# Editing a nanobody against a tetratricopeptide repeat protein

The starting design is a nanobody that sits against helices and loops of a tetratricopeptide repeat protein from Actinomycetes.

Target: MFNPDVISSLALDWTGDPYGRFRWAEGLFAQKKYREAARELQALIAEVSDDLDVRHGLLDARLLLARAQYHAAHLTRAEETCRQILADHPTEAYAALLLGRSLERQSRRDEAALVMARARALGAEV

Starting nanobody: QVQLQESGGGLVQAGGSLRLSCAASGGTFSFERMGWFRQAPGKEREFVAASWWDGSVTYYADSVRGRFTISRDNAKNTVYLEMNSLKPEDTAVYYCAAALYVTISPGGEKLKVFWGQGTQVTVSS

Here is the predicted structure of the unmutated complex.
């Protein structure tokens, strides 16, 4: 979940408030500039505390980062990002699905199967 | 040495239009983005609009969306802000900004921002 109040407590980037940085990254992603979007999102997320409340307010940014990393073929990073999301949001079906897809593209079929079962249990269409 | 120079500011009546220009000079540039910020008296500088280097992605502050249009001329290293339907609350010093990522440590990048000196826009009732 993207929480503007949590994002607005961050040091401002030049594109405006932290929500503006997220919207900017969404624009890059929509134009298939996946590596560029991931770089912006990594910078945004890296400026936040590891405080649990702050991490929860960044769900949408973390999901978009994982998607951008996946499409940029940065598969181990996408896997890492998805696992971090699931640690904070155990029922986030999309993160489980994307983790499974990342493992499949890495030819880690047994691990992917376990995660895909988790994604289906959470309601994702596999 | 990078220099950004704004022009096009001035006094205009509410409902009017202005076009700001910002030319970059003083070196070879690989800016990833250029944009505009503004600062009204007694307020903090706020974001107005930004354009990716190739113009494919733009973003506007909610307060100006639909009224302002950012554009670029890469051949001239110039960014423009067309301001329409101006309101008194648009009165501010408008600053051009340009940015690129620089590497500051292994695995770390920081956005480095260059600023112009500003141009005054005054919108009267």

Numbering is sequential along each chain, not by an antibody scheme. The binder's framework and all three binding loops (CDRs) surround target Trp14. CDR2 covers target Trp24, while CDR1 forms salt bridges with target Arg39 and Glu40. All structures and outcomes here are computed, not measured.

## Trial 1: tyrosine 59 to asparagine

Binder Tyr59, in CDR2, rests on target Gly20, Arg23 and Trp24. How does a smaller amide fare?

Prediction: The edit is predicted to be harmful. No reliable pose emerges, perhaps because this arrangement relies on the ring's packing.

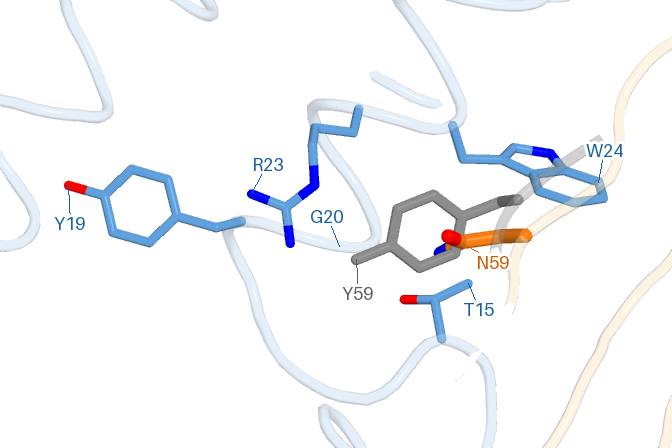
Binder tyrosine 59 (gray) to asparagine (orange), with target Gly20, Arg23 and Trp24 (blue). Only one of the repeated predictions is pictured each time, with dashes for its possible hydrogen bonds; some don't hold up in repeat predictions, and the text doesn't count them.

## Trial 2: phenylalanine 31 to glutamate, glutamate 32 to tyrosine, tryptophan 52 to histidine

In CDR1, Phe31 makes no steady contact and Glu32 pairs with target Arg39. CDR2's Trp52 touches target Trp24, Leu28, Lys33 and Glu36. What follows from replacing all three?

Prediction: The set is predicted to be very damaging, leaving the pose uncertain. Losing the salt bridge may contribute, but no edit is isolated.

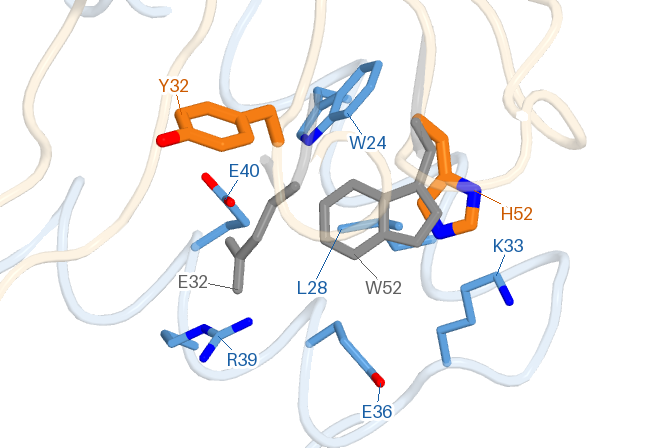
Tryptophan 52 to histidine and glutamate 32 to tyrosine, with target Trp24, Lys33 and Arg39.

## Trial 3: alanine 50 to leucine, valine 57 to leucine, threonine 58 to asparagine

In CDR2, Ala50 meets target Trp14 and Trp24, Val57 meets target Trp24, Gly27, Leu28 and Gln31, and Thr58 grazes target Trp24. What do two leucines and an amide do?

Prediction: Together they are predicted to be harmful. New contacts are unclear, though Leu50 may crowd the tryptophans.

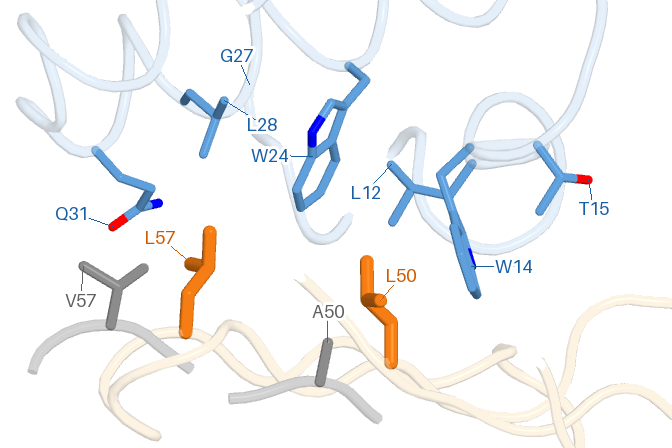
Valine 57 and alanine 50 to leucine, with target Trp14, Trp24 and Leu28.

## Trial 4: aspartate 54 to asparagine, serine 56 to alanine, tyrosine 59 to tryptophan

CDR2's Asp54 pairs with target Lys33, Ser56 touches target Gln31, and Tyr59 lies against target Trp24. What comes of less charge and a larger ring?

Prediction: This is predicted to be severely damaging, with no dependable pose. Either the lost charge pair or the added bulk could be responsible.

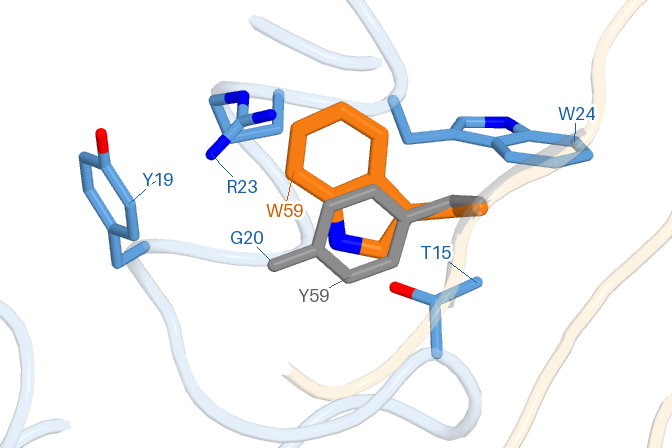
Tyrosine 59 to tryptophan, with target Gly20, Arg23 and Trp24.

## Trial 5: arginine 33 to aspartate, serine 56 to glycine

CDR1's Arg33 lies against target Trp14 and Trp24 and pairs with target Glu40. Binder Ser56 touches target Gln31. How do reversed charge and added flexibility fare?

Prediction: The pair is predicted to be very harmful. The pose is unresolved, but Asp33 would plausibly repel target Glu40 and cover less of the tryptophans.

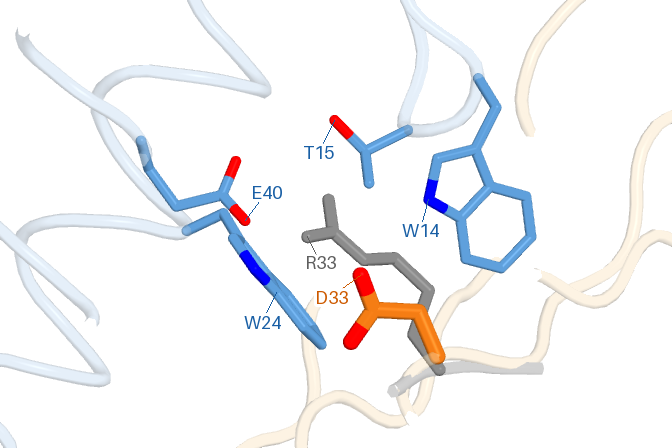
Arginine 33 to aspartate, with target Trp14, Trp24 and Glu40.

## Trial 6: serine 56 to aspartate, tyrosine 59 to arginine, glutamate 109 to methionine

Binder Ser56 meets target Gln31, Tyr59 meets target Arg23 and Trp24, and CDR3's Glu109 brushes target Arg39. What does redistributing charge do?

Prediction: It is predicted to be highly damaging, and no clear placement results. Repulsion between binder Arg59 and target Arg23 is one possible cause.

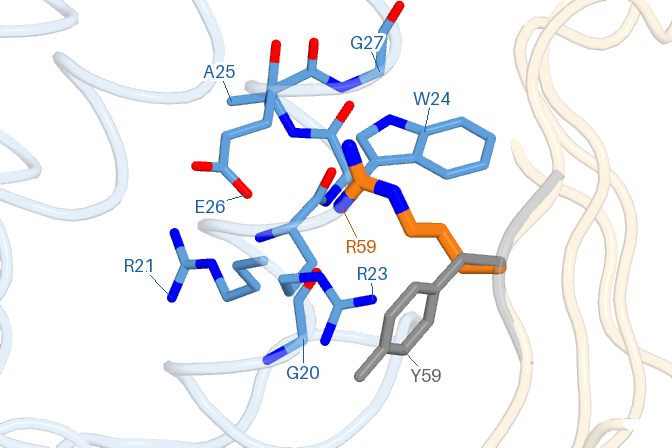
Tyrosine 59 to arginine, with target Gly20, Arg23 and Trp24.

## Trial 7: glycine 35 to arginine, valine 57 to isoleucine

CDR1's Gly35 just reaches target Trp14, and binder Val57 sits on the helix bearing target Trp24. What happens when both grow?

Prediction: The enlargement is predicted to be very harmful, without a trustworthy pose. Arginine may not fit beside target Trp14, although Ile57 could also contribute.

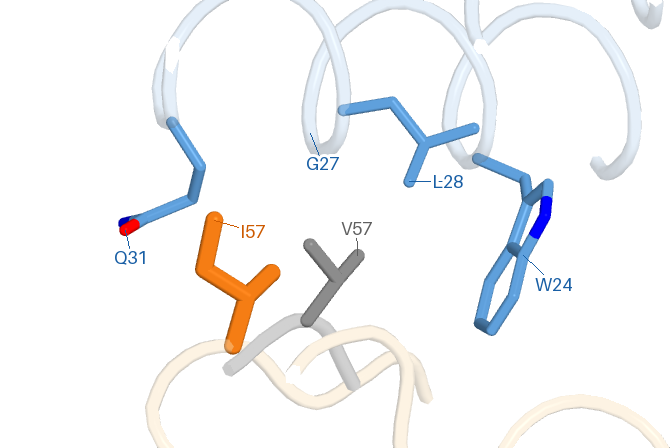
Valine 57 to isoleucine, with target Trp24, Gly27, Leu28 and Gln31.

## Trial 8: aspartate 54 to glutamate

Binder Asp54 forms a salt bridge with target Lys33. What does a longer acid do?

Prediction: Despite keeping the charge, the edit is predicted to be severely damaging. There is no reliable pose, and the contacts do not explain the loss.

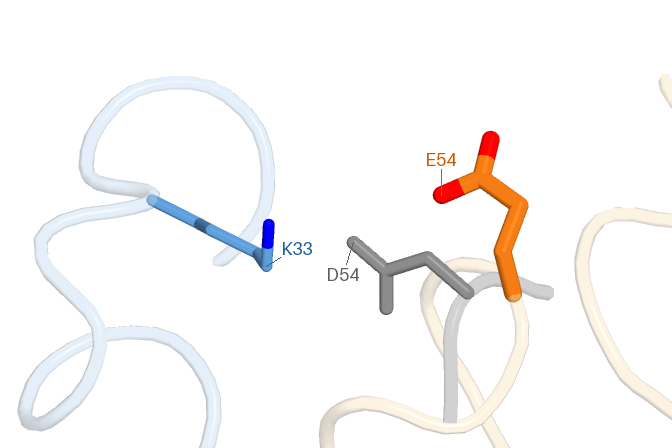
Aspartate 54 to glutamate, with target Lys33.

## Trial 9: tryptophan 52 to glutamate, valine 57 to threonine, tyrosine 101 to phenylalanine

The start remains the best design so far. Its Trp52 and Val57 share target Trp24 and Leu28, while CDR3's Tyr101 touches target Arg39 and hydrogen-bonds to target Glu40. How does a more polar CDR2 fare alongside a ring without its hydroxyl?

Prediction: The combination is predicted to be helpful and is carried forward. The pose shifts. Glu52 touches target Trp24 and pairs with target Lys33, Thr57 hydrogen-bonds to target Gln31, and Phe101 contacts target Arg39, Glu40 and Ala43. The new polar pairings may help, but no edit can be credited alone.

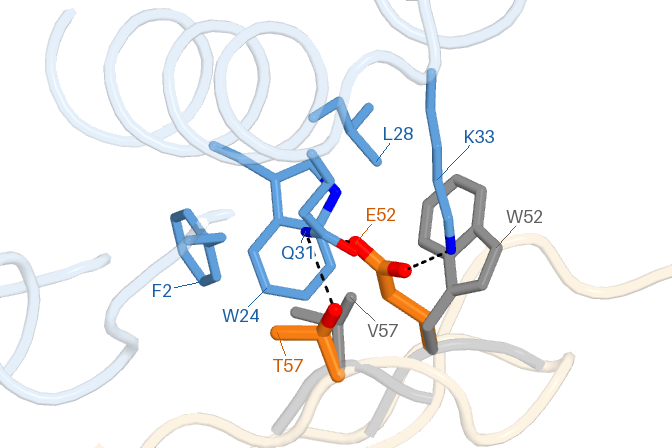
Tryptophan 52 to glutamate and valine 57 to threonine, with target Trp24, Gln31 and Lys33.

## Trial 10: arginine 33 to glutamine, phenylalanine 101 to tyrosine

Binder Arg33 pairs with target Glu40 and hydrogen-bonds to target Trp14's backbone, but sits near the like-charged target Arg21. Phe101 touches target Arg39, Glu40 and Ala43. What if the charge goes and the hydroxyl returns?

Prediction: These edits are predicted to be very harmful, leaving the pose in doubt. Losing the salt bridge may outweigh any relief from repulsion.

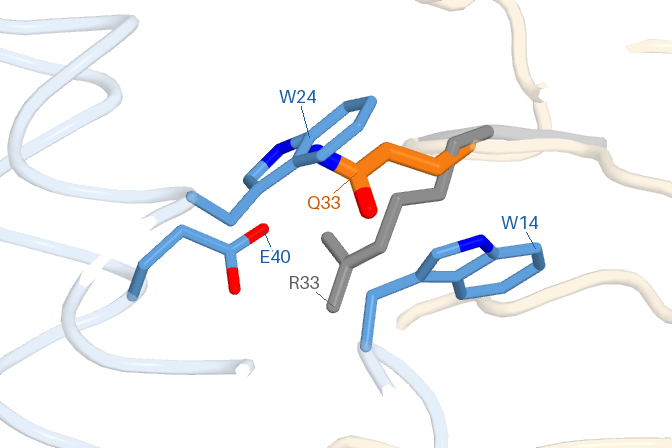
Arginine 33 to glutamine, with target Trp14, Trp24 and Glu40.

## Trial 11: tyrosine 59 to asparagine, threonine 103 to arginine

Binder Tyr59 now touches target Ile7 and Trp24 and hydrogen-bonds to target Gln31. CDR3's Thr103 has no lasting contact. How do asparagine and arginine fare here?

Prediction: The pair is predicted to be advantageous and joins the best design so far. Asn59 touches target Trp24, while Arg103 finds no steady partner. Binder Glu52 trades its salt bridge for a hydrogen bond to target Trp24 and contact with target Leu28. The contrast with trial 1 may reflect the shifted pose or an indirect effect of Arg103.

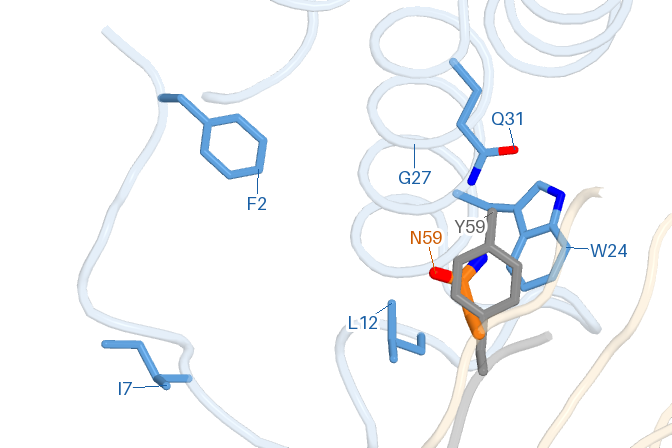
Tyrosine 59 to asparagine, with target Ile7, Trp24 and Gln31.

## Trial 12: glycine 35 to aspartate, glutamate 109 to tyrosine

Binder Gly35 skims target Trp14, and Glu109 now pairs with target Arg39. What do an acid and a ring do in their places?

Prediction: They are predicted to be highly damaging, with no convincing pose. A charge buried beside target Trp14 and the lost salt bridge are both plausible causes.

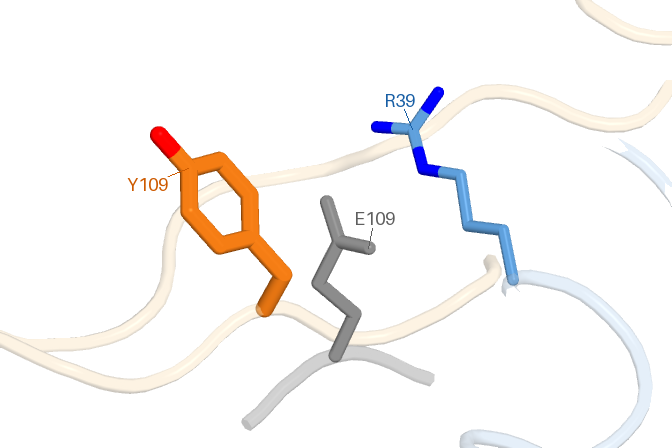
Glutamate 109 to tyrosine, with target Arg39.

## Trial 13: leucine 111 to isoleucine, valine 113 to leucine

In CDR3, Leu111 touches target Arg21 and makes a backbone hydrogen bond to target Glu47. Val113 meets target Trp14 and Thr15. What follows from reshaping these hydrophobic residues?

Prediction: Although conservative, the change is predicted to be very harmful. New contacts cannot be assigned, but a tight fit may make branching and length matter.

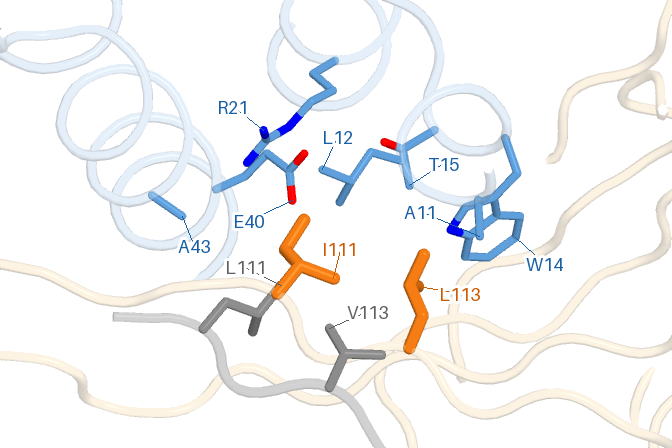
Leucine 111 to isoleucine and valine 113 to leucine, with target Trp14, Thr15 and Arg21.

## Trial 14: threonine 57 to phenylalanine

Binder Thr57 hydrogen-bonds to target Gln31 and touches target Lys33. How does an aromatic ring compare?

Prediction: Phenylalanine is predicted to be helpful and is kept. It covers target Trp24, Gly27, Leu28 and Gln31, probably using the room that glycine leaves on the helix. This packing seems to outweigh losing both the hydrogen bond and binder Asp54's salt bridge.

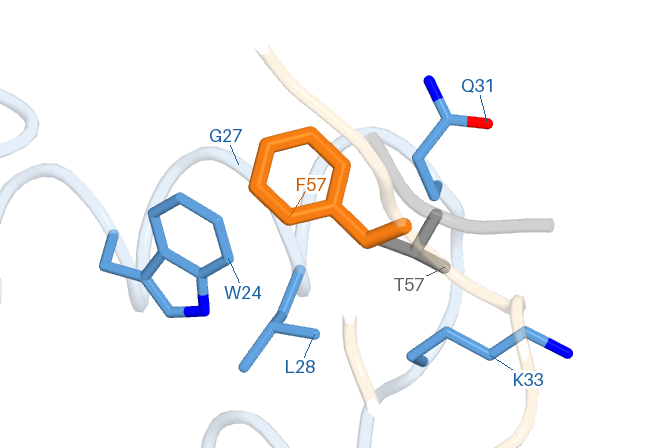
Threonine 57 to phenylalanine, with target Trp24, Gly27, Leu28 and Gln31.

## Trial 15: phenylalanine 57 to valine, asparagine 59 to tyrosine, phenylalanine 101 to tyrosine

Binder Phe57 covers that helix, Asn59 touches target Leu12 and Trp24, and Phe101 meets target Arg39, Glu40 and Ala43. What if their starting residues return?

Prediction: The reversal is predicted to be severely damaging, and the pose becomes uncertain. Residues that suit the original arrangement may fit the shifted one poorly.

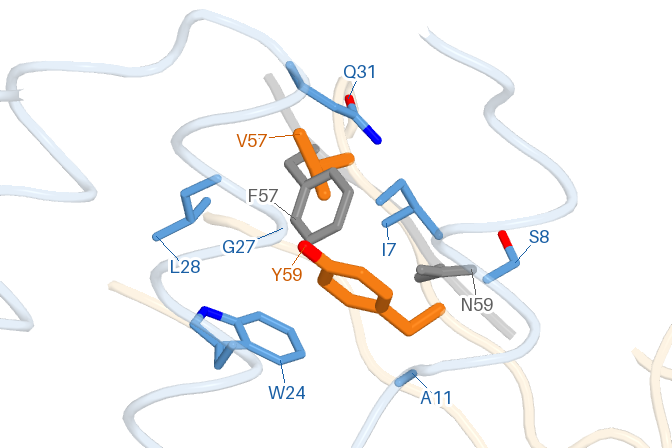
Phenylalanine 57 to valine and asparagine 59 to tyrosine, with target Trp24, Leu28 and Gln31.

## What this target wants from a binder

The best design overall comes from trial 14 and carries Glu52, Phe57, Asn59, Phe101 and Arg103. It is predicted to be far better than the start, with moderate confidence in its interface.

Final nanobody: QVQLQESGGGLVQAGGSLRLSCAASGGTFSFERMGWFRQAPGKEREFVAASEWDGSFTNYADSVRGRFTISRDNAKNTVYLEMNSLKPEDTAVYYCAAALFVRISPGGEKLKVFWGQGTQVTVSS

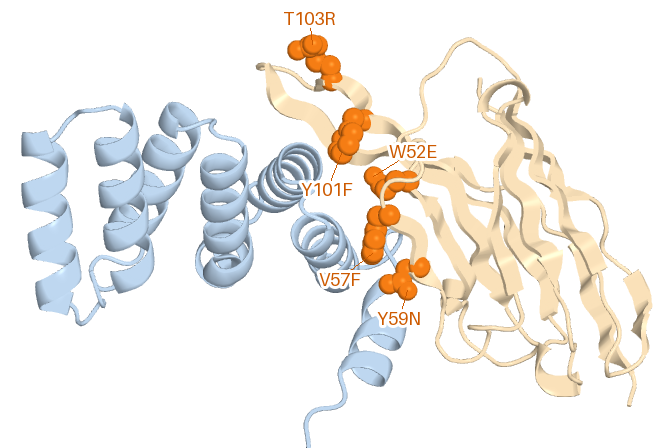
The final complex, with the target pale blue, the binder pale orange and changed side chains as orange spheres.

The predictions favor a close, mostly hydrophobic enclosure of target Trp14 by binder Phe37, Phe47, Ala50, Ala99 and Val113, with Arg33 spanning target Trp14 and Trp24 and pairing with target Glu40. An aromatic ring at binder position 57 is the only gain traced to a single edit. An acid at 52, a small amide at 59 and phenylalanine at 101 are favored within combinations, and acids at 32 and 109 complement target Arg39.

They disfavor lengthening binder Asp54, at least in the starting pose. Grouped edits also argue against removing Arg33, placing large or charged residues at 35, and reshaping Leu111 and Val113. Position 59 shows that the same edit can fare differently once the rest of the binder changes.